The target is small nuclear ribonucleoprotein Sm D2.

Target sequence: MSTDPKIQELLTKPRNELTEYEIAQLEEHEFSAGPLSILQTAVRSHTQVLISIRNNRKLLARVKAFDRHCNMVLENVKEMWTETPRLANGKKGRPVNKDRFISKMFLRGDSVILVLLS

Starting antibody Fv, with the heavy and light chains each numbered sequentially: VH: QVQLVQSGAEVKKPGSSVKVSCKASGGTLEYSSVHWVRQAPGQGLEWIGRIIVLIDMANYNQKFKGRATITADKSTSTAYMELSSLRSEDTAVYYCARMNGRYASGFDYWGQGTLVTVSS VL: QIQLTQSPSSLSASVGDRVTITCSASSSVYLLYWYQQKPGKAPKAWIYYGSNLQSGVPSRFSGSGSGTDYTLTISSLQPEDFATYYCQQYSDGYATFGGGTKVEIK

The predicted pose of the binder on its target:
Amino acid sequence: MSTDPKIQELLTKPRNELTEYEIAQLEEHEFSAGPLSILQTAVRSHTQVLISIRNNRKLLARVKAFDRHCNMVLENVKEMWTETPRLANGKKGRPVNKDRFISKMFLRGDSVILVLLS
Amino acid sequence: QVQLVQSGAEVKKPGSSVKVSCKASGGTLEYSSVHWVRQAPGQGLEWIGRIIVLIDMANYNQKFKGRATITADKSTSTAYMELSSLRSEDTAVYYCARMNGRYASGFDYWGQGTLVTVSS
Amino acid sequence: QIQLTQSPSSLSASVGDRVTITCSASSSVYLLYWYQQKPGKAPKAWIYYGSNLQSGVPSRFSGSGSGTDYTLTISSLQPEDFATYYCQQYSDGYATFGGGTKVEIK
């Protein structure tokens, strides 16, 4: 994927010399061509994403909004995890899958390990 | 680079079940969804369902709900589709296909297809 | 469930012809794909997100459209382009295929 010559020209300017329109052009390029494109696709397509976060939890959610730091506003979240109970004899029991519903949440980008379109 | 290799052709009687396998080589299915698509002779493509391998969660076309079961084994990079209560109209070539969850650029790799013939 | 209607279901054309096939969705879609399938073979990914060519797809192919109406165009048909073309949408974990358009030699 080659960079648009217009975008290359804008990248040579100091940020304080860019118009609001030019800043919007650079942001659109970053979110369409860069590593954050998966989140832009998710927002535009209304497709759920699967997010692995710290503490071995996974979120299946719609992305309402995101920023360049992967901070996200999520809706209709299914949070999923696995618990392994202890039996009376002290041995591990069969793993149990758990989930809960969260209607809306903010997720800090530094908690994100992996994002997949699902 | 990734190849999906399916199990061989099968001839089945009405009322029985078939289980088709789809093994990935040259890559992993862990961060992918595996989709199953069939094509009856001379007909178009029909989506059966998919599994999100990482969380072992499957969605099905309503037409096949109750008859189709899609599973995956992460350790062997193999997905399976089982179709029960077979009828003659289930005669088709069954494909597996991968959609990479990091880049949703469509079904980028397809298995070679498995012919399932249901005859009395 | 989103239905996709392809038109025409088949067409006959000569080498060099401009060919246009359409895919209409029952409601708005964003993840729209095109596949090429030759007899006896699995489909091949061809166009993604309505207009982006997969690697190795000749530049004579183009895709356009948004929302409910999408097209695939071959600007100058070549012998290797005779195949069946399918559109496909993906939404909320569910996929739908169009009925296909068979492109045949006149």

All structures and binding effects described here are predicted by computation, not measured.

What is your verdict on heavy p.Arg102Leu: a help, a hindrance, or neither for binding the target?

Result: A predicted help. In CDR-H3, heavy Arg102 only grazes target Ile38, Leu114 and Leu116, whereas leucine settles against target Leu116. A compact nonpolar side chain plausibly suits this hydrophobic patch better than a long, charged one. This design becomes the parent sequence, on which further mutations are made.

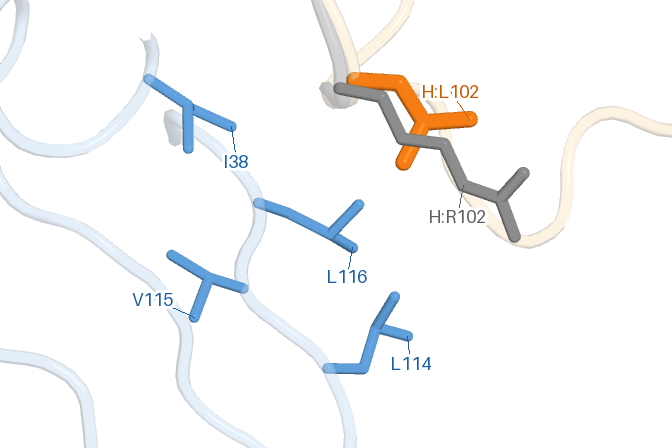
Heavy p.Arg102Leu, with the old side chain in gray, the new one in orange, and target Ile38, Leu114, Val115 and Leu116 in blue. These views use one predicted model apiece and draw its polar contacts as dashes; some don't hold up in repeat predictions, and the text doesn't count them.

Does the heavy p.Arg50Phe design bind the target more tightly than the parent sequence?

Result: No; predicted binding is far weaker. Heavy Arg50, in CDR-H2, hydrogen-bonds to the backbone of target Ser118. Phenylalanine's side chain cannot donate that bond, which may explain the loss, although this design cannot be placed on the target with confidence. Arginine stays.

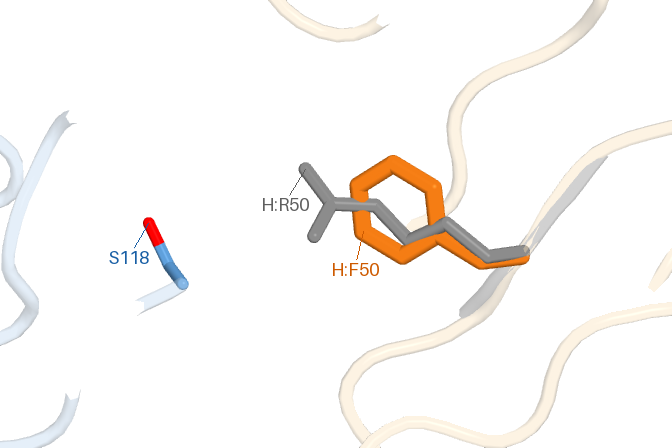
Heavy p.Arg50Phe near target Ser118, with the variant laid onto the earlier design's pose.

If the parent sequence acquires heavy p.Leu102Tyr, which way does binding move?

Result: Probably nowhere; the prediction stays about flat. Tyrosine rests against target Leu116 as leucine does, while heavy Tyr31 loses its contact with target Leu114. Either an aliphatic or an aromatic side chain seems able to cover this spot, with no net reward for extra bulk. The parent sequence keeps leucine.

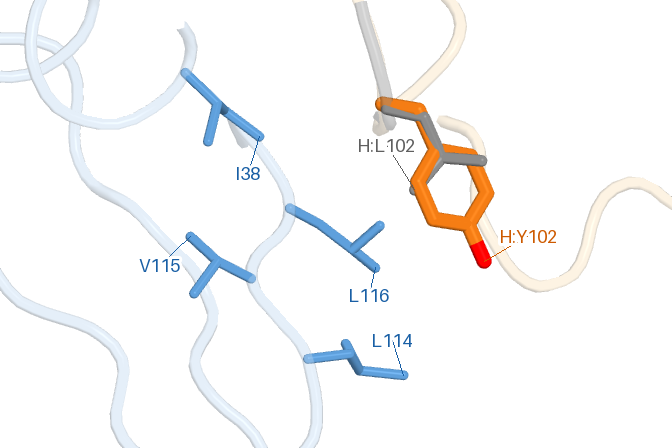
Heavy p.Leu102Tyr beside target Ile38, Leu114, Val115 and Leu116.

Does heavy p.Tyr31Trp leave binding unchanged?

Result: No, computed binding drops sharply. Heavy Tyr31, in CDR-H1, lies against Leu114 and Leu116 on a target strand. With tryptophan, no reliable binding arrangement emerges, so its contacts are unknown. The larger ring may not fit where tyrosine meets these leucines, and the mutation is dropped.

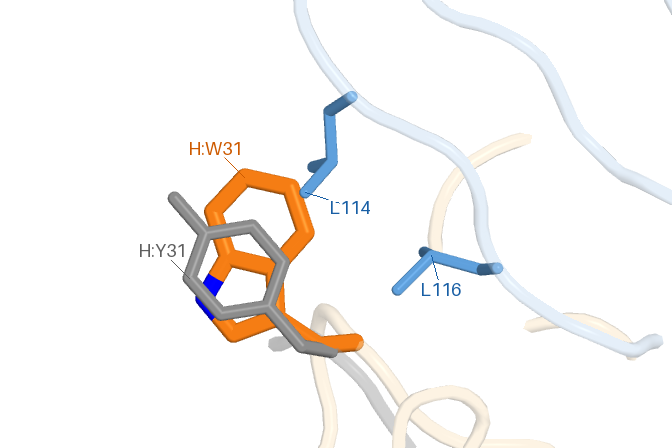
Heavy p.Tyr31Trp with target Leu114 and Leu116.

How would you classify the effect of light p.Tyr30Trp on affinity: enhancing, neutral, or detrimental?

Result: Strongly detrimental, by prediction. Light Tyr30, in CDR-L1, leans on Thr41, Arg44 and Ser45 of a target helix, while the tryptophan design has no dependable placement. Tyrosine's smaller ring and hydroxyl may be a better match for this polar helical face. Tyrosine is retained.

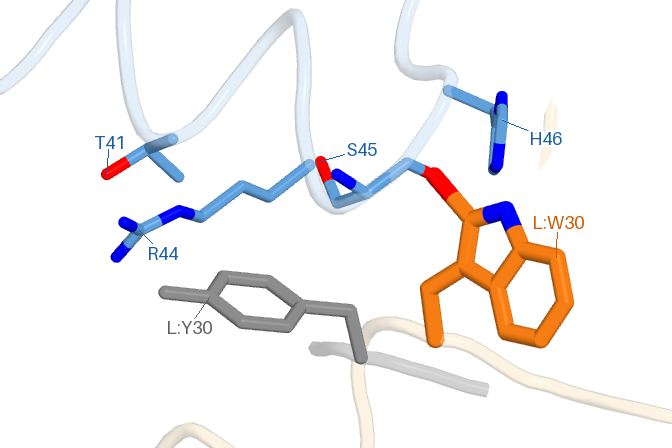
Light p.Tyr30Trp with target Thr41, Arg44, Ser45 and His46.

Does heavy p.Ile55Thr weaken or strengthen binding to the target?

Result: It weakens modelled binding. Heavy Ile55, in CDR-H2, touches target Leu50 and Met80, and threonine reaches the same residues, so the contacts alone do not explain the decline. A smaller, more polar side chain probably buries these greasy partners less well. Isoleucine remains.

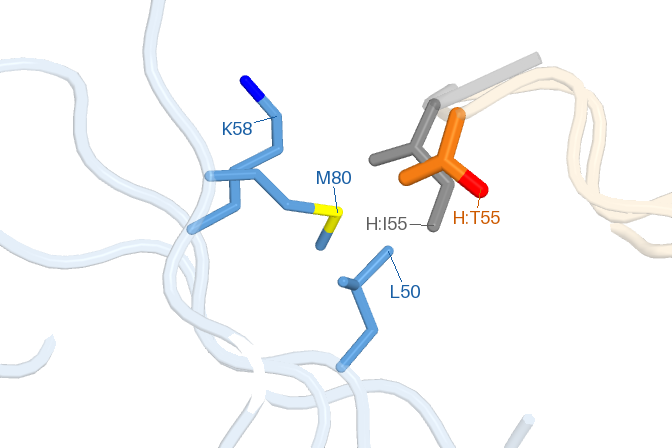
Heavy p.Ile55Thr near target Leu50, Lys58 and Met80.

Would you call heavy p.Ile52Leu a help, a hindrance, or neither?

Result: Neither, really, as predicted binding is about the same. At this CDR-H2 position, both isoleucine and leucine sit against target Ser118. Moving the branch point preserves size and hydrophobicity and brings no new partner within reach. The parent sequence is unchanged.

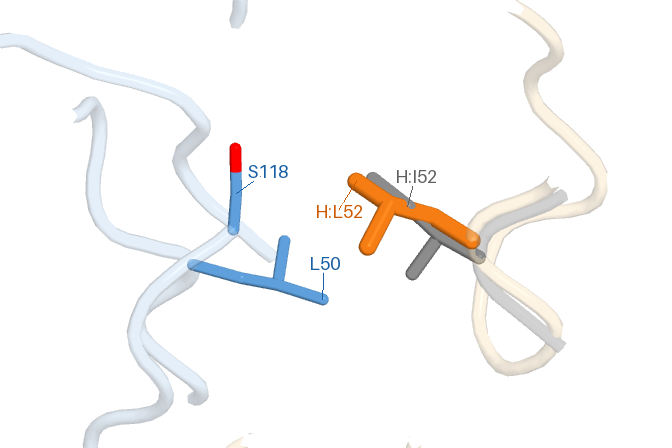
Heavy p.Ile52Leu with target Leu50 and Ser118.

Compared with the parent sequence, does the heavy p.Ile52Met design hold the target more tightly?

Result: Yes, it is predicted to bind more tightly. Where heavy Ile52 meets only target Ser118, methionine also reaches target Leu50 and Leu116. Its longer, unbranched chain seems able to extend to hydrophobic surface that both isoleucine and leucine miss. Elsewhere, heavy Arg50 gains a hydrogen bond to target Ser118, and light Asp92 gains one to the backbone of target Gln48. The mutation is carried forward.

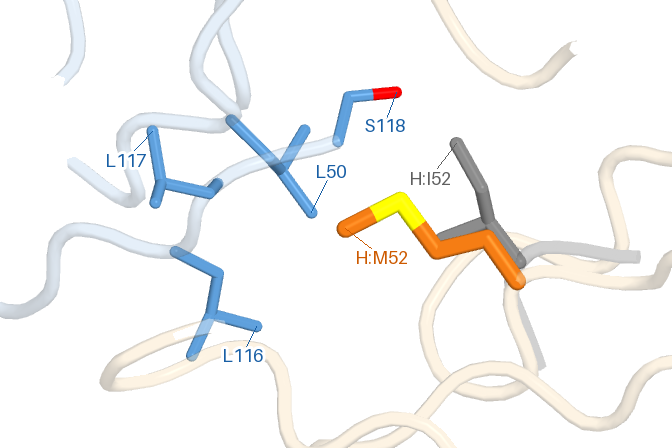
Heavy p.Ile52Met with target Leu50, Leu116, Leu117 and Ser118.

Suppose the parent sequence takes on heavy p.Arg50Tyr/light p.Tyr90Asn: in which direction does binding go?

Result: Steeply downward, in the prediction. In the parent sequence, heavy Arg50 hydrogen-bonds to target Ser118, while light Tyr90, in CDR-L3, presses against that serine and bonds to its backbone. The new design finds no trustworthy position on the target. Disruption of this polar cluster is a likely cause, but the loss cannot be assigned to either mutation alone. Neither is kept.

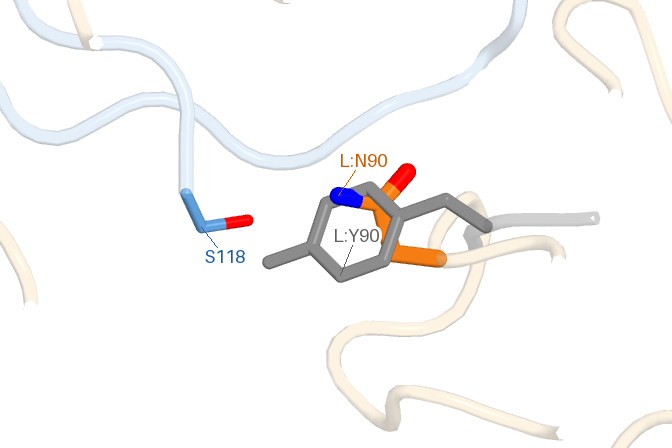
Light p.Tyr90Asn beside target Ser118.

Does heavy p.Val34Ile/p.Tyr103Thr leave binding where it is?

Result: Yes, computed binding is essentially unchanged. Heavy Val34 in CDR-H1 and heavy Tyr103 in CDR-H3 make no consistent contact with the target, and neither do their replacements. That presumably explains why even the removal of an aromatic ring passes unnoticed. The pair is not adopted.

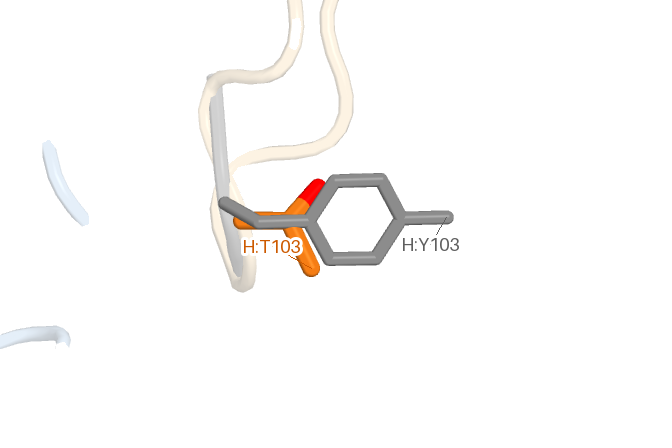
Heavy p.Tyr103Thr, with no target residue close enough to be drawn.

Is heavy p.Leu54His/p.Ile55Val enhancing, neutral, or detrimental to affinity?

Result: Detrimental, with a large predicted loss. Histidine keeps heavy Leu54's contacts with target Leu50 and Lys58 and adds target Leu116. Valine keeps heavy Ile55's contacts with target Leu50 and Lys58 but no longer reaches target Met80. Heavy Met52 also loses touch with target Leu116.

A polar ring among leucines and a shortened neighbor could each spoil the hydrophobic fit of CDR-H2, and this design does not separate them. Both mutations are discarded.

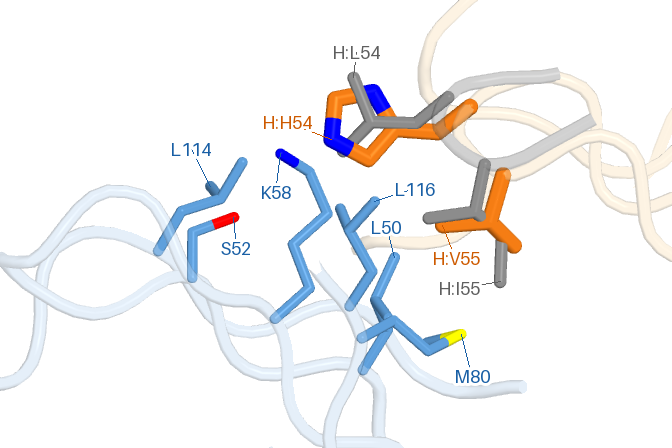
Heavy p.Leu54His/p.Ile55Val with target Leu50, Ser52, Lys58, Met80, Leu114 and Leu116.

Does heavy p.Leu102Arg/light p.Ser91Lys weaken or strengthen binding?

Result: It strengthens predicted binding. Light Ser91, in CDR-L3, has no lasting target contact, whereas the longer lysine lies against target His46. Heavy position 102 returns to arginine, trading leucine's packing against target Leu116 for glancing contact with target Ile38, Val115 and Leu116.

Since leucine outperforms arginine there in the starting background, one reading is that the lysine's added reach outweighs that cost. The lysine is not tested alone, however, so the gain belongs to the pair. Both mutations enter the parent sequence.

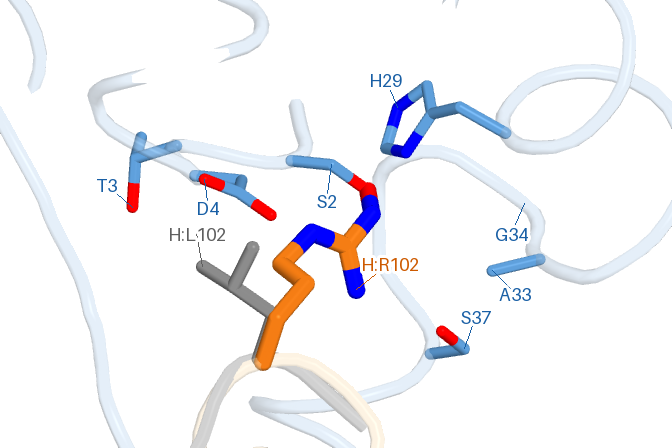
Heavy p.Leu102Arg, with the old binder laid onto the new pose and target Ser2, Thr3, Asp4, His29, Ala33, Gly34 and Ser37 drawn.

How do you judge heavy p.Ser105Leu: a help, a hindrance, or neither?

Result: Neither, according to the prediction. At this CDR-H3 position, neither serine nor leucine steadily engages the target. Added hydrophobic surface apparently earns nothing without a partner to bury it against. Serine stays.

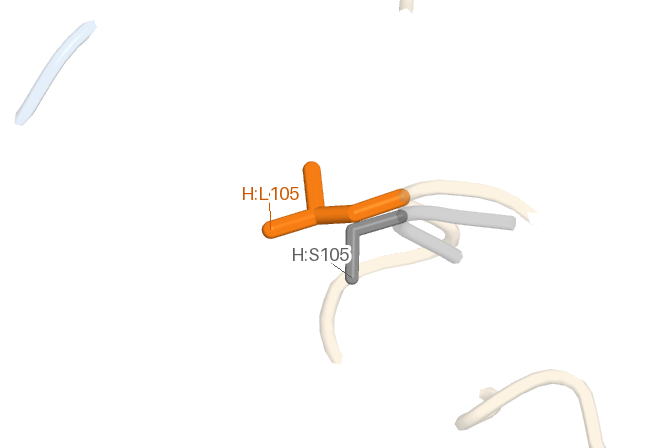
Heavy p.Ser105Leu, with no target residue near enough to be shown.

Does the light p.Tyr90His design bind more tightly than the parent sequence?

Result: No, expected binding is much the same. Histidine preserves light Tyr90's hydrogen bond to the backbone of target Ser118 but gives up the packing against that residue. This suggests that the bond matters more here than the size of the ring. The parent sequence keeps tyrosine.

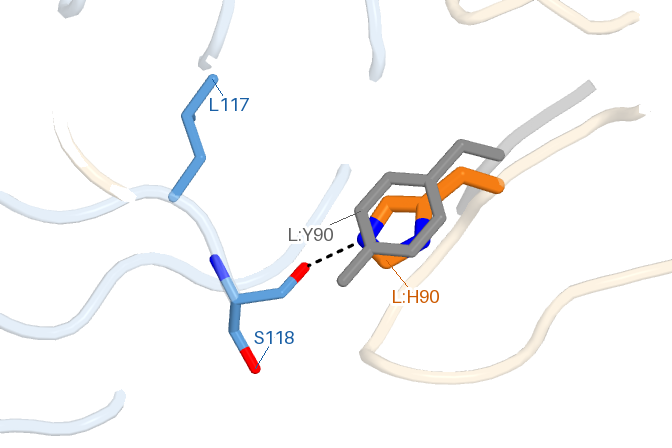
Light p.Tyr90His with target Leu117 and Ser118.

If heavy p.Gly101Ser is added to the parent sequence, where does binding move?

Result: Downward, by prediction. Heavy Gly101, in CDR-H3, forms a backbone-to-backbone hydrogen bond with target Leu117. Serine retains it and adds contact with target Leu116, so the contacts do not account for the loss. Glycine may allow a loop conformation or a close approach that even a small side chain strains. The mutation is left out.

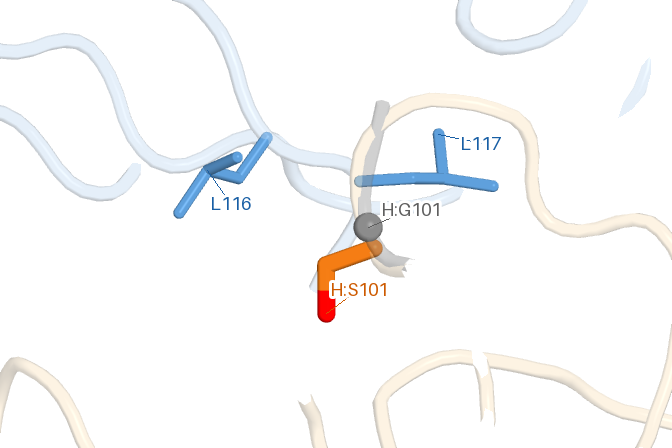
Heavy p.Gly101Ser beside target Leu116 and Leu117.

The best design overall is the one produced by heavy p.Leu102Arg/light p.Ser91Lys: VH: QVQLVQSGAEVKKPGSSVKVSCKASGGTLEYSSVHWVRQAPGQGLEWIGRIMVLIDMANYNQKFKGRATITADKSTSTAYMELSSLRSEDTAVYYCARMNGRYASGFDYWGQGTLVTVSS VL: QIQLTQSPSSLSASVGDRVTITCSASSSVYLLYWYQQKPGKAPKAWIYYGSNLQSGVPSRFSGSGSGTDYTLTISSLQPEDFATYYCQQYKDGYATFGGGTKVEIK

Because heavy position 102 is back to arginine, this design differs from the start only by heavy p.Ile52Met/light p.Ser91Lys. It is predicted to bind far better than the start, with moderate confidence in the modelled interface.

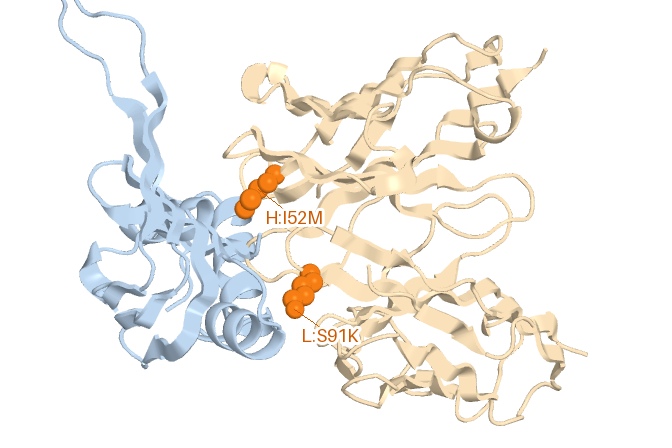
The whole final complex, with the target in pale blue, the binder in pale orange, and the side chains that differ from the start, heavy Met52 and light Lys91, as orange spheres.

What, then, does this target want from a binder? Over its strands, the predictions favor well-fitted, largely nonpolar side chains. Flexible heavy Met52 spans target Leu50, Leu116 and Ser118, while aliphatic heavy Leu54 and Ile55 cover target Leu50 and Lys58. Heavy Tyr31 lies over target Leu114 and Leu116. Heavy Met57 and Ala104, neither of which is varied, meet target Leu60 and Leu117 respectively.

At the end of the target chain, the predictions favor hydrogen bonding: glycine at heavy 101 to pair with the backbone of target Leu117, and arginine at heavy 50 with tyrosine or histidine at light 90 to hold target Ser118. Light Gly93 adds a backbone bond to that serine, and light Asp92 bonds to the backbone of target Gln48 and forms a salt bridge with target Arg62, though neither is tested by mutation. Light Tyr30, Leu31 and Tyr49 line the target helix. Lysine at light 91, reaching target His46, is favored together with arginine at heavy 102, although leucine or tyrosine looks preferable at heavy 102 in the starting background.

The predictions disfavor tryptophan at heavy 31 or light 30, an aromatic ring in place of heavy Arg50, threonine at heavy 55, the histidine and valine pair at heavy 54 and 55, and serine at heavy 101. They show little to gain from mutations whose side chains stay out of the target's reach.